Interviewer: The target is a nucleotidyltransferase from the Terrabacteria group: MDKIDFTPLEKAIKSLDEIIERYNRESYDDAIRDAMIKRFEYTYSLSLRFLNRFLKQMLPEIEDNLTFNEIIRESNRFGLLKTNLEEWTLYRQKRNMSSHTYDEDGAKSLVVVIHNFRDEAHFLLEQLKKNIND

The starting nanobody, numbered sequentially along its chain, is: QVQLVESGGGLVQPGGSLRLSCAASGFTSSDIWTNWYRQVPGQGLEWVTSIHTDGFALYADSVKGRFTVSRDNPKSTVSLQMNSLKPEDTGVYYCMALEFDDDFDEHWGQGTQVTVSS

Predicted structure:
Amino acid sequence: MDKIDFTPLEKAIKSLDEIIERYNRESYDDAIRDAMIKRFEYTYSLSLRFLNRFLKQMLPEIEDNLTFNEIIRESNRFGLLKTNLEEWTLYRQKRNMSSHTYDEDGAKSLVVVIHNFRDEAHFLLEQLKKNIND
Amino acid sequence: QVQLVESGGGLVQPGGSLRLSCAASGFTSSDIWTNWYRQVPGQGLEWVTSIHTDGFALYADSVKGRFTVSRDNPKSTVSLQMNSLKPEDTGVYYCMALEFDDDFDEHWGQGTQVTVSS
Repeated sequence: MDKIDFTPLEKAIKSLDEIIERYNRESYDDAIRDAMIKRFEYTYSLSLRFLNRFLKQMLPEIEDNLTFNEIIRESNRFGLLKTNLEEWTLYRQKRNMSSHTYDEDGAKSLVVVIHNFRDEAHFLLEQLKKNIND
Repeated sequence: QVQLVESGGGLVQPGGSLRLSCAASGFTSSDIWTNWYRQVPGQGLEWVTSIHTDGFALYADSVKGRFTVSRDNPKSTVSLQMNSLKPEDTGVYYCMALEFDDDFDEHWGQGTQVTVSS
């Protein structure tokens, strides 16, 4: 079984932590918020990519990439995630909305989602590392 | 159709420098993460660095301070300046782009050989 290098995901999560902390310390600033949204989007995409890669190694009968629903269901089965398809569908929805024009209410809702996602990302990274190291 | 083409590899002595380029075309989004990976002989792929179209970059600990990734958006190119090269940096360097969407499609270049040897 080839070793998976989770370092890009780990660095992305750390980068998201740093921008969230900056956003919490400083007054609301459009540039800081935009940076936080972009780091959320990247970390979200890397999370799914690494979950898919890990799951394909654990389930060798699967030859193609898993769908979004399959990734979340199988990740829950392996204990990789704290939350389930409902929360992850919300993360996906908010990632897609962040590609659109800024809306004040949408921005406030997105910030809450980003905080929750950051917590999930730390958990899934910890679980992926445990399953490699045993 | 998305295409990535690496260039700039070669033979260099320890302590030397090389500059790699990754030319990109065919993307449907302007929000792209470009990554450099390397295939070290006898080992798997190792992540080296990532850069976003806005210029934000992340580095592996093994290259931080020696390598600099940069982006020329008008030319749709990403460059990797590699300084203070060591024999352990030897490998085939690949660029890979991750587009912003719900799919996790990876677009890979063909690779360029970097050899650091006396």

All structures and binding changes here are computational predictions, not observations.

Binder Trp33 touches target Tyr42, while binder Phe104 lies against target Leu48, Arg49, Asn65 and Ile71. Does Trp33→His/Phe104→Ile make the nanobody less effective at binding?

Designer: No, it is predicted to be about equally effective, so the starting design remains our reference. His33 still meets target Tyr42, and Ile104 keeps target Leu48 and Arg49, adding a backbone hydrogen bond to Asn65. Smaller side chains seem tolerable here.

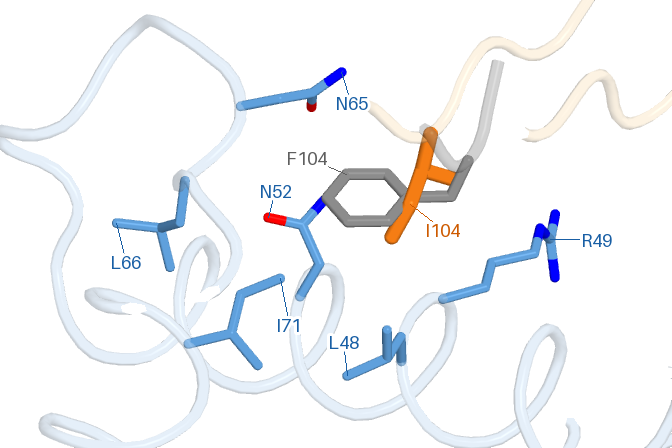
Phe104→Ile near target Leu48, Arg49 and Asn65, with the old side chain gray, the new one orange and target residues blue. The close-ups each come from a single predicted structure, whose polar contacts are dashed; the text counts only contacts that most of the models share.

Interviewer: Binder Leu58 rests on target Lys11, Ala12 and Tyr42, and binder Met96 grazes target Arg49. Say we engineer Leu58→Ser/Met96→Glu. Gain, loss or no real change?

Designer: A predicted loss. Glu96 forms salt bridges with target Arg49 and Arg53, but Ser58 only brushes target Tyr42. The new charge pairs may not repay the lost leucine packing.

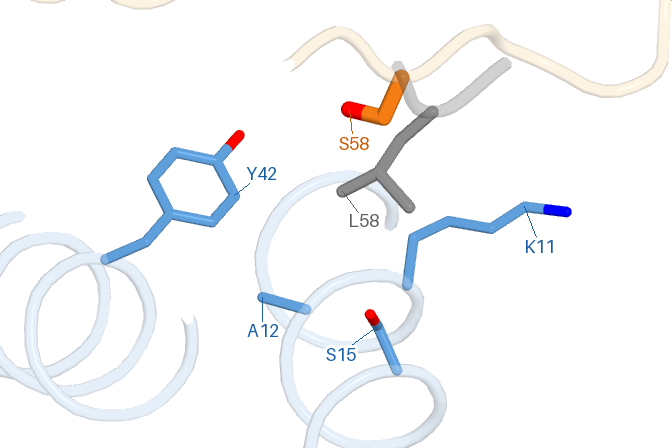
Leu58→Ser near target Lys11, Ala12 and Tyr42.

Interviewer: Binder His52, in CDR2, scarcely reaches target Lys38. Does His52→Phe/Phe104→Ile raise, lower or preserve binding?

Designer: It raises predicted binding greatly and becomes the reference. Phe52 settles against target Tyr42, which gains a hydrogen bond from binder Asp54 and loses one from binder Ser50. Ile104 contacts target Leu48, Asn52 and Asn65. Aromatic packing around the tyrosine plausibly helps, though neither mutation is tested alone.

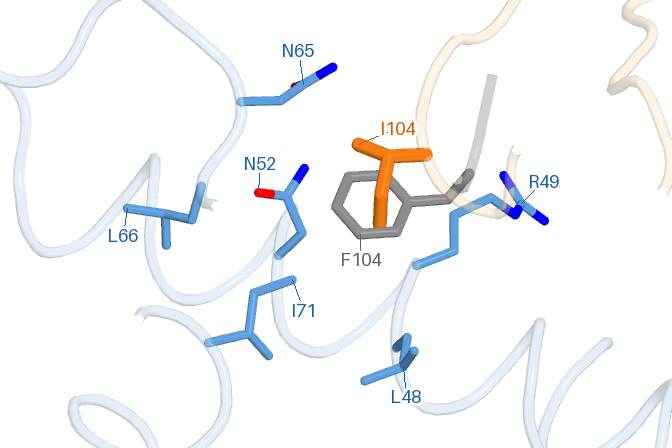
Phe104→Ile near target Leu48, Asn52 and Asn65.

Interviewer: Binder Thr53 skims target Lys38 and Tyr42, and binder Leu98 leans on target Arg49. Would swapping the reference for Thr53→Asp/Leu98→Ala improve our hit?

Designer: Yes, a predicted improvement, and both mutations carry forward. Asp53 forms a salt bridge with target Lys38 and a hydrogen bond with Tyr42. Ala98 largely releases target Arg49, which binder Trp33 now touches. Pairing an acid with the lysine may contribute.

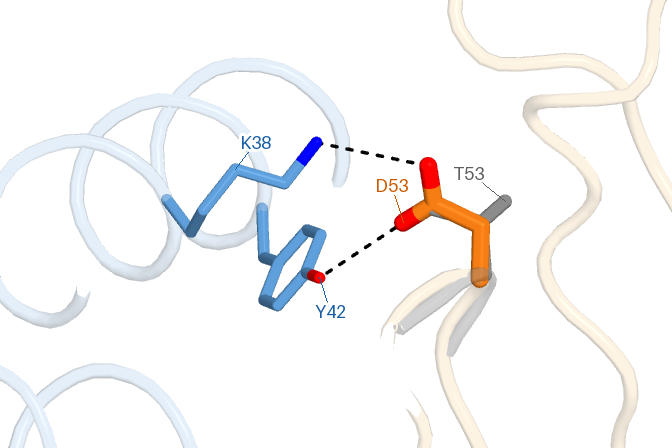
Thr53→Asp near target Lys38 and Tyr42.

Interviewer: With binder Phe52 on target Tyr42 and binder Ala98 just reaching target Arg49, is Phe52→Met/Ala98→Glu a gain-of-affinity change?

Designer: No, predicted affinity falls sharply. The nanobody cannot be placed reliably, so there are no contacts to explain why.

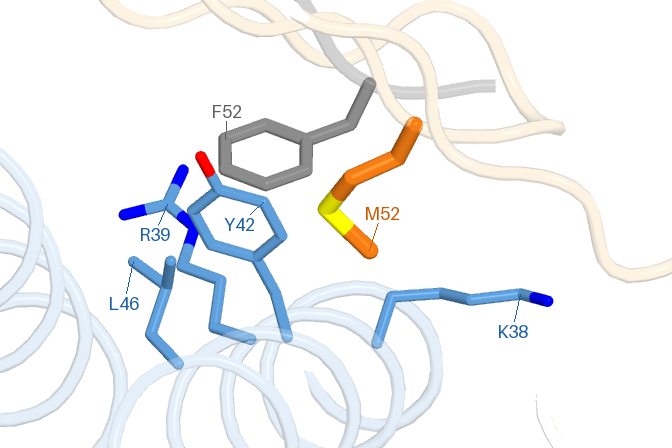
Phe52→Met near target Tyr42 and Leu46.

Interviewer: Binder Phe56 covers target Ser15, Arg39 and Tyr42, and binder Leu58 covers target Lys11 and Ala12. Is Phe56→Ile/Leu58→Ile a stronger binder?

Designer: No, it is predicted to be far weaker. Ile56 makes no lasting contact, and Ile58 shifts to target Pro8 and Lys11. Hydrophobicity alone seems insufficient on this helical surface, where reach and shape probably matter too.

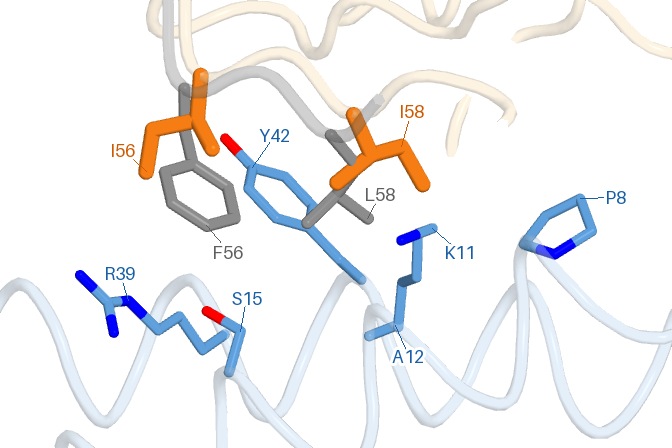
Phe56→Ile/Leu58→Ile near target Lys11, Ser15 and Arg39.

Interviewer: Binder Phe52 and Asp54 both press against target Tyr42, the aspartate also hydrogen-bonding to it. Does Phe52→Trp/Asp54→Trp render the binder less effective?

Designer: Yes, much less effective in the prediction. Both tryptophans touch target Tyr42, and Trp54 reaches target Lys38, but binder Asp53 loses its bonds to those residues. The bulky rings may crowd out the loop's polar contacts.

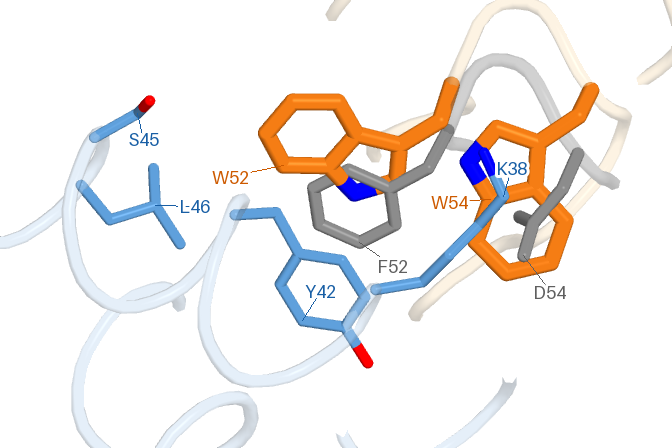
Phe52→Trp/Asp54→Trp near target Lys38, Tyr42 and Leu46.

Interviewer: Binder Asp54 bonds to target Tyr42, and binder Glu106 pairs with target Arg53. Say we introduce Asp54→Val/Glu106→Leu. Gain, loss or no real change?

Designer: A large predicted loss. Val54 only grazes target Lys38 and Tyr42, while Leu106 touches target Arg53 without a salt bridge. Nonpolar side chains cannot replace the acids' bonds, which likely accounts for the drop.

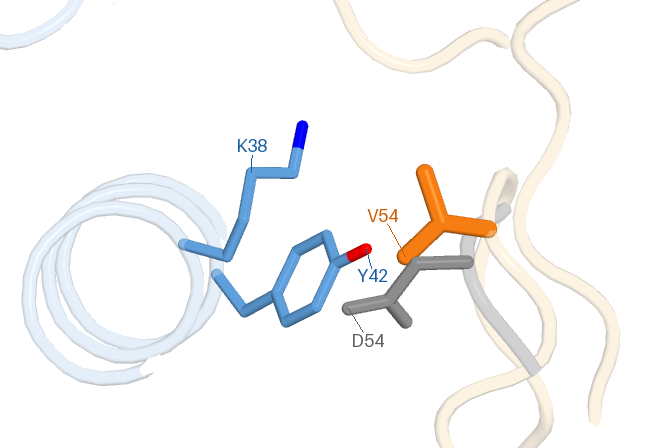
Asp54→Val near target Lys38 and Tyr42.

Interviewer: Binder Asp53 holds target Lys38 and Tyr42, and binder Glu106 holds target Arg53. Does Asp53→Asn/Glu106→Tyr raise, lower or preserve binding?

Designer: It lowers predicted binding severely, leaving no trustworthy bound arrangement. Removing negative charges opposite basic residues is a possible cause, but there are no contacts to confirm it.

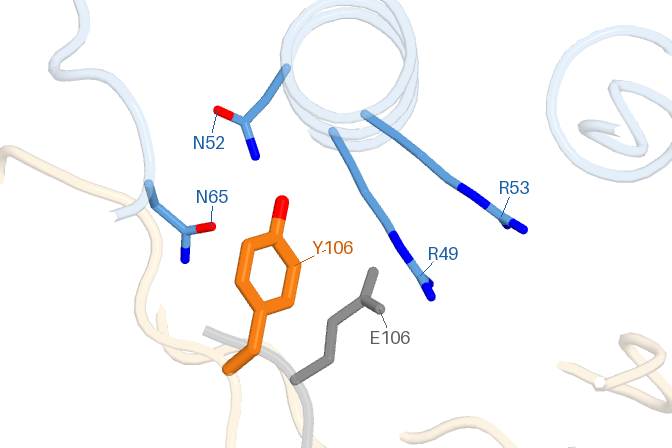
Glu106→Tyr near target Arg49 and Arg53.

Interviewer: Binder Leu58 meets target Lys11 and Ala12, while binder Ile104 meets target Arg49, Asn52 and Asn65. Would switching to Leu58→Gly/Ile104→Asn improve our hit?

Designer: No, a predicted setback. Gly58 has no stable contact. Asn104 keeps a backbone hydrogen bond to target Arg49 but lets go of Asn65. Reduced nonpolar packing is the likely cost.

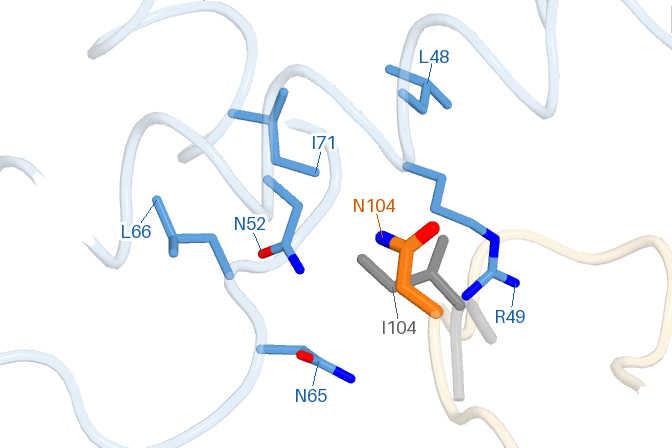
Ile104→Asn near target Arg49, Asn52 and Asn65.

Interviewer: Binder Phe52 and Asp53 share target Tyr42, and the aspartate also pairs with target Lys38. Does Phe52→Thr/Asp53→Tyr gain affinity?

Designer: No, computed affinity drops steeply, and the binder's placement becomes uncertain. Losing the ring at 52 and the charge at 53 may be responsible, though that is conjecture.

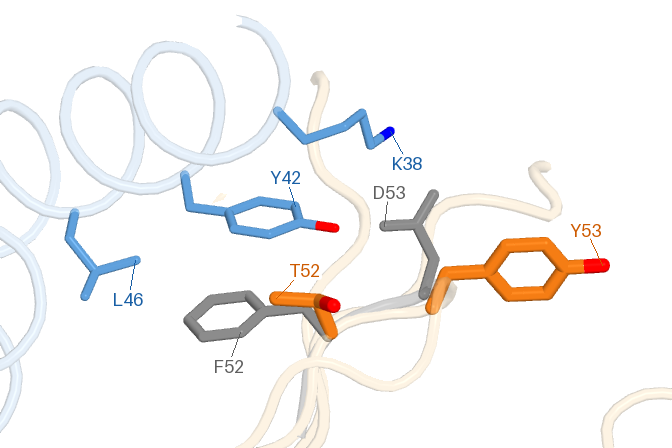
Phe52→Thr/Asp53→Tyr laid onto the reference's pose, near target Lys38, Tyr42 and Leu46.

Interviewer: Binder Trp33 now lies against target Leu46 and Arg49, and binder Phe100 against target Tyr42 and Ser45. Is Trp33→His/Phe100→Ala a stronger binder?

Designer: Yes, it is predicted to be stronger and becomes the reference. His33 only brushes target Tyr42, and Ala100 target Ser45 and Arg95. Elsewhere in CDR3, Asp102 trades its salt bridge with target Arg92 for a backbone hydrogen bond to target Arg49, and binder Asp103 bonds to target Ser45. Binder Asp53 loses its hydrogen bond to target Tyr42. Removing bulk may let CDR3 settle more favorably.

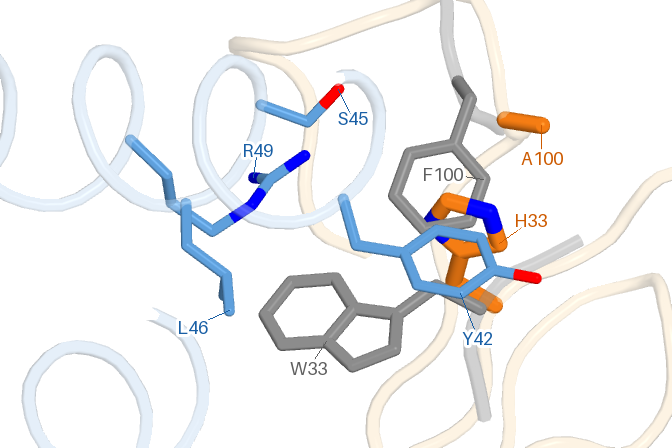
Trp33→His/Phe100→Ala near target Tyr42, Ser45, Leu46 and Arg49.

Interviewer: Binder Ser30 and Ile32, in CDR1, have no persistent target contact. Does Ser30→Asp/Ile32→Val make binding less effective?

Designer: No, predicted binding is about the same, and the reference stays. Neither replacement engages the target, which probably explains the indifference.

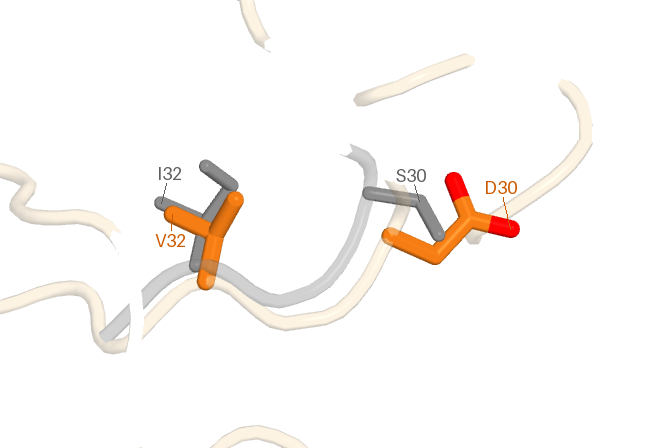
Ser30→Asp/Ile32→Val, with no target residue close enough to draw.

Interviewer: Binder Ala100 skims target Ser45 and Arg95, and binder Asp105 hydrogen-bonds to target Asn65. Say we make Ala100→Pro/Asp105→Asn. Gain, loss or no real change?

Designer: A modelled loss. Asn105 keeps that bond and Pro100 grazes target Arg95, but binder Asp102 loses its backbone bond to target Arg49, and binder Asp103 leaves target Leu48. Proline's rigidity or the missing charge may unsettle CDR3.

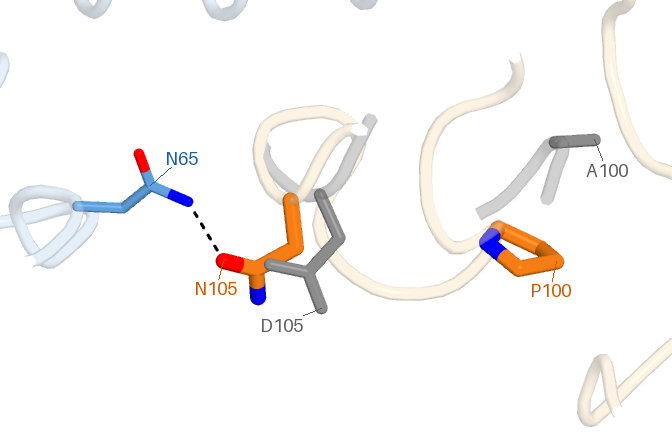
Ala100→Pro/Asp105→Asn with target Asn65.

Interviewer: Binder Asp54 contacts target Lys38 and Tyr42, while binder Asp101 hardly reaches target Arg95. Does Asp54→Glu/Asp101→Leu raise, lower or preserve binding?

Designer: It lowers predicted binding. Leu101 rests against target Arg95, but Glu54 disengages, and binder Ile104 loses its backbone bond to target Arg49. Position 54 may need aspartate's short reach as well as its charge.

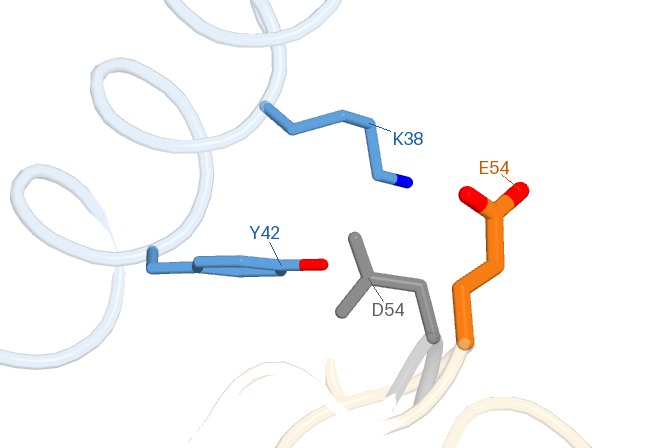
Asp54→Glu near target Lys38 and Tyr42.

Interviewer: Binder Leu58 sits on target Lys11 and Ala12, and binder Asp102 has its backbone bond to target Arg49. Would Leu58→Phe/Asp102→Glu improve on the reference?

Designer: No, the prediction is a setback. Phe58 adds target Ser15, and Glu102 pairs with target Arg92 instead of bonding to Arg49. Meanwhile, binder Asp103 loses its hydrogen bond to target Ser45 and its contact with Leu48. That rearrangement may outweigh the additions.

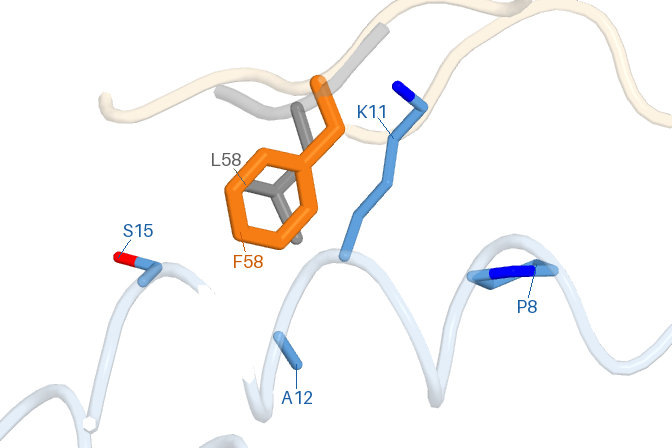
Leu58→Phe near target Lys11, Ala12 and Ser15.

Interviewer: Take that same leucine, and binder Asp105 with its bond to target Asn65. Is Leu58→Asp/Asp105→Ser a gain-of-affinity change?

Designer: No, it greatly reduces predicted affinity. Asp58 touches only target Lys11, without a salt bridge, and Ser105 scarcely reaches target Asn65. Binder Asp54 and Asp102 also lose their hydrogen bonds. An acid seems a poor substitute for nonpolar packing, even beside a lysine, though the serine may share the blame.

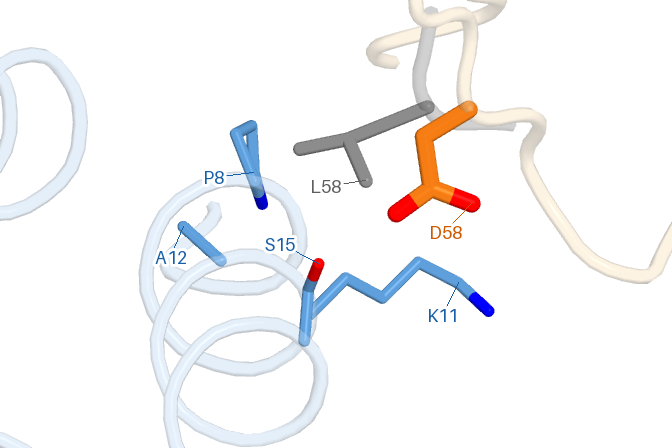
Leu58→Asp near target Lys11 and Ala12.

Interviewer: Which design comes out best overall?

Designer: The one carrying Trp33→His/His52→Phe/Thr53→Asp/Leu98→Ala/Phe100→Ala/Phe104→Ile. It has a confidently modelled interface and is predicted to bind far better than the start. Its sequence is: QVQLVESGGGLVQPGGSLRLSCAASGFTSSDIHTNWYRQVPGQGLEWVTSIFDDGFALYADSVKGRFTVSRDNPKSTVSLQMNSLKPEDTGVYYCMAAEADDDIDEHWGQGTQVTVSS

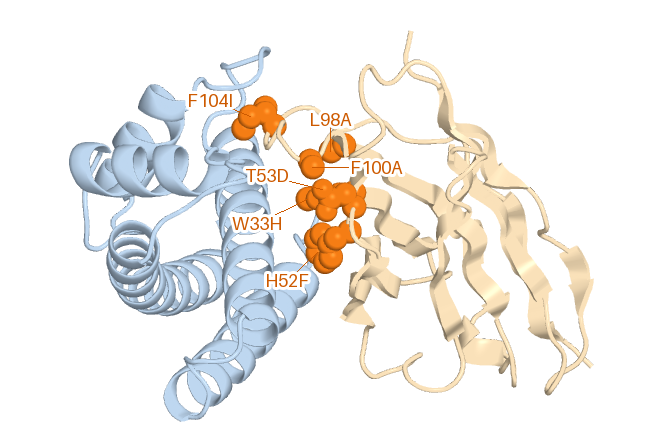
The final complex, with the target pale blue, the binder pale orange and side chains that differ from the start as orange spheres.

Interviewer: What does this target want from a binder?

Designer: The mutations come in pairs, so individual preferences are inferences. In the binder's CDR2, the predictions favor phenylalanines at 52 and 56 around target Tyr42, aspartates at 53 and 54 by target Lys38, and leucine at 58 against target Lys11 and Ala12. Framework Tyr37, Trp47 and Asp61 also contact the target, but go untested.

In CDR3, they favor alanines at 98 and 100, together with histidine at CDR1 position 33, and an acidic stretch around Ile104. Binder Asp102, Asp103 and Ile104 make backbone hydrogen bonds with target Arg49. Asp103 also pairs with target Arg95, Asp105 bonds to target Asn65, and Glu106 pairs with target Arg49 and Arg53.

The predictions disfavor neutralizing the acids that bond to the target, lengthening Asp54 or Asp102, crowding CDR2 with tryptophans, putting proline at 100 and replacing Leu58. Negative charge appears useful where its geometry fits and the nonpolar packing stays intact.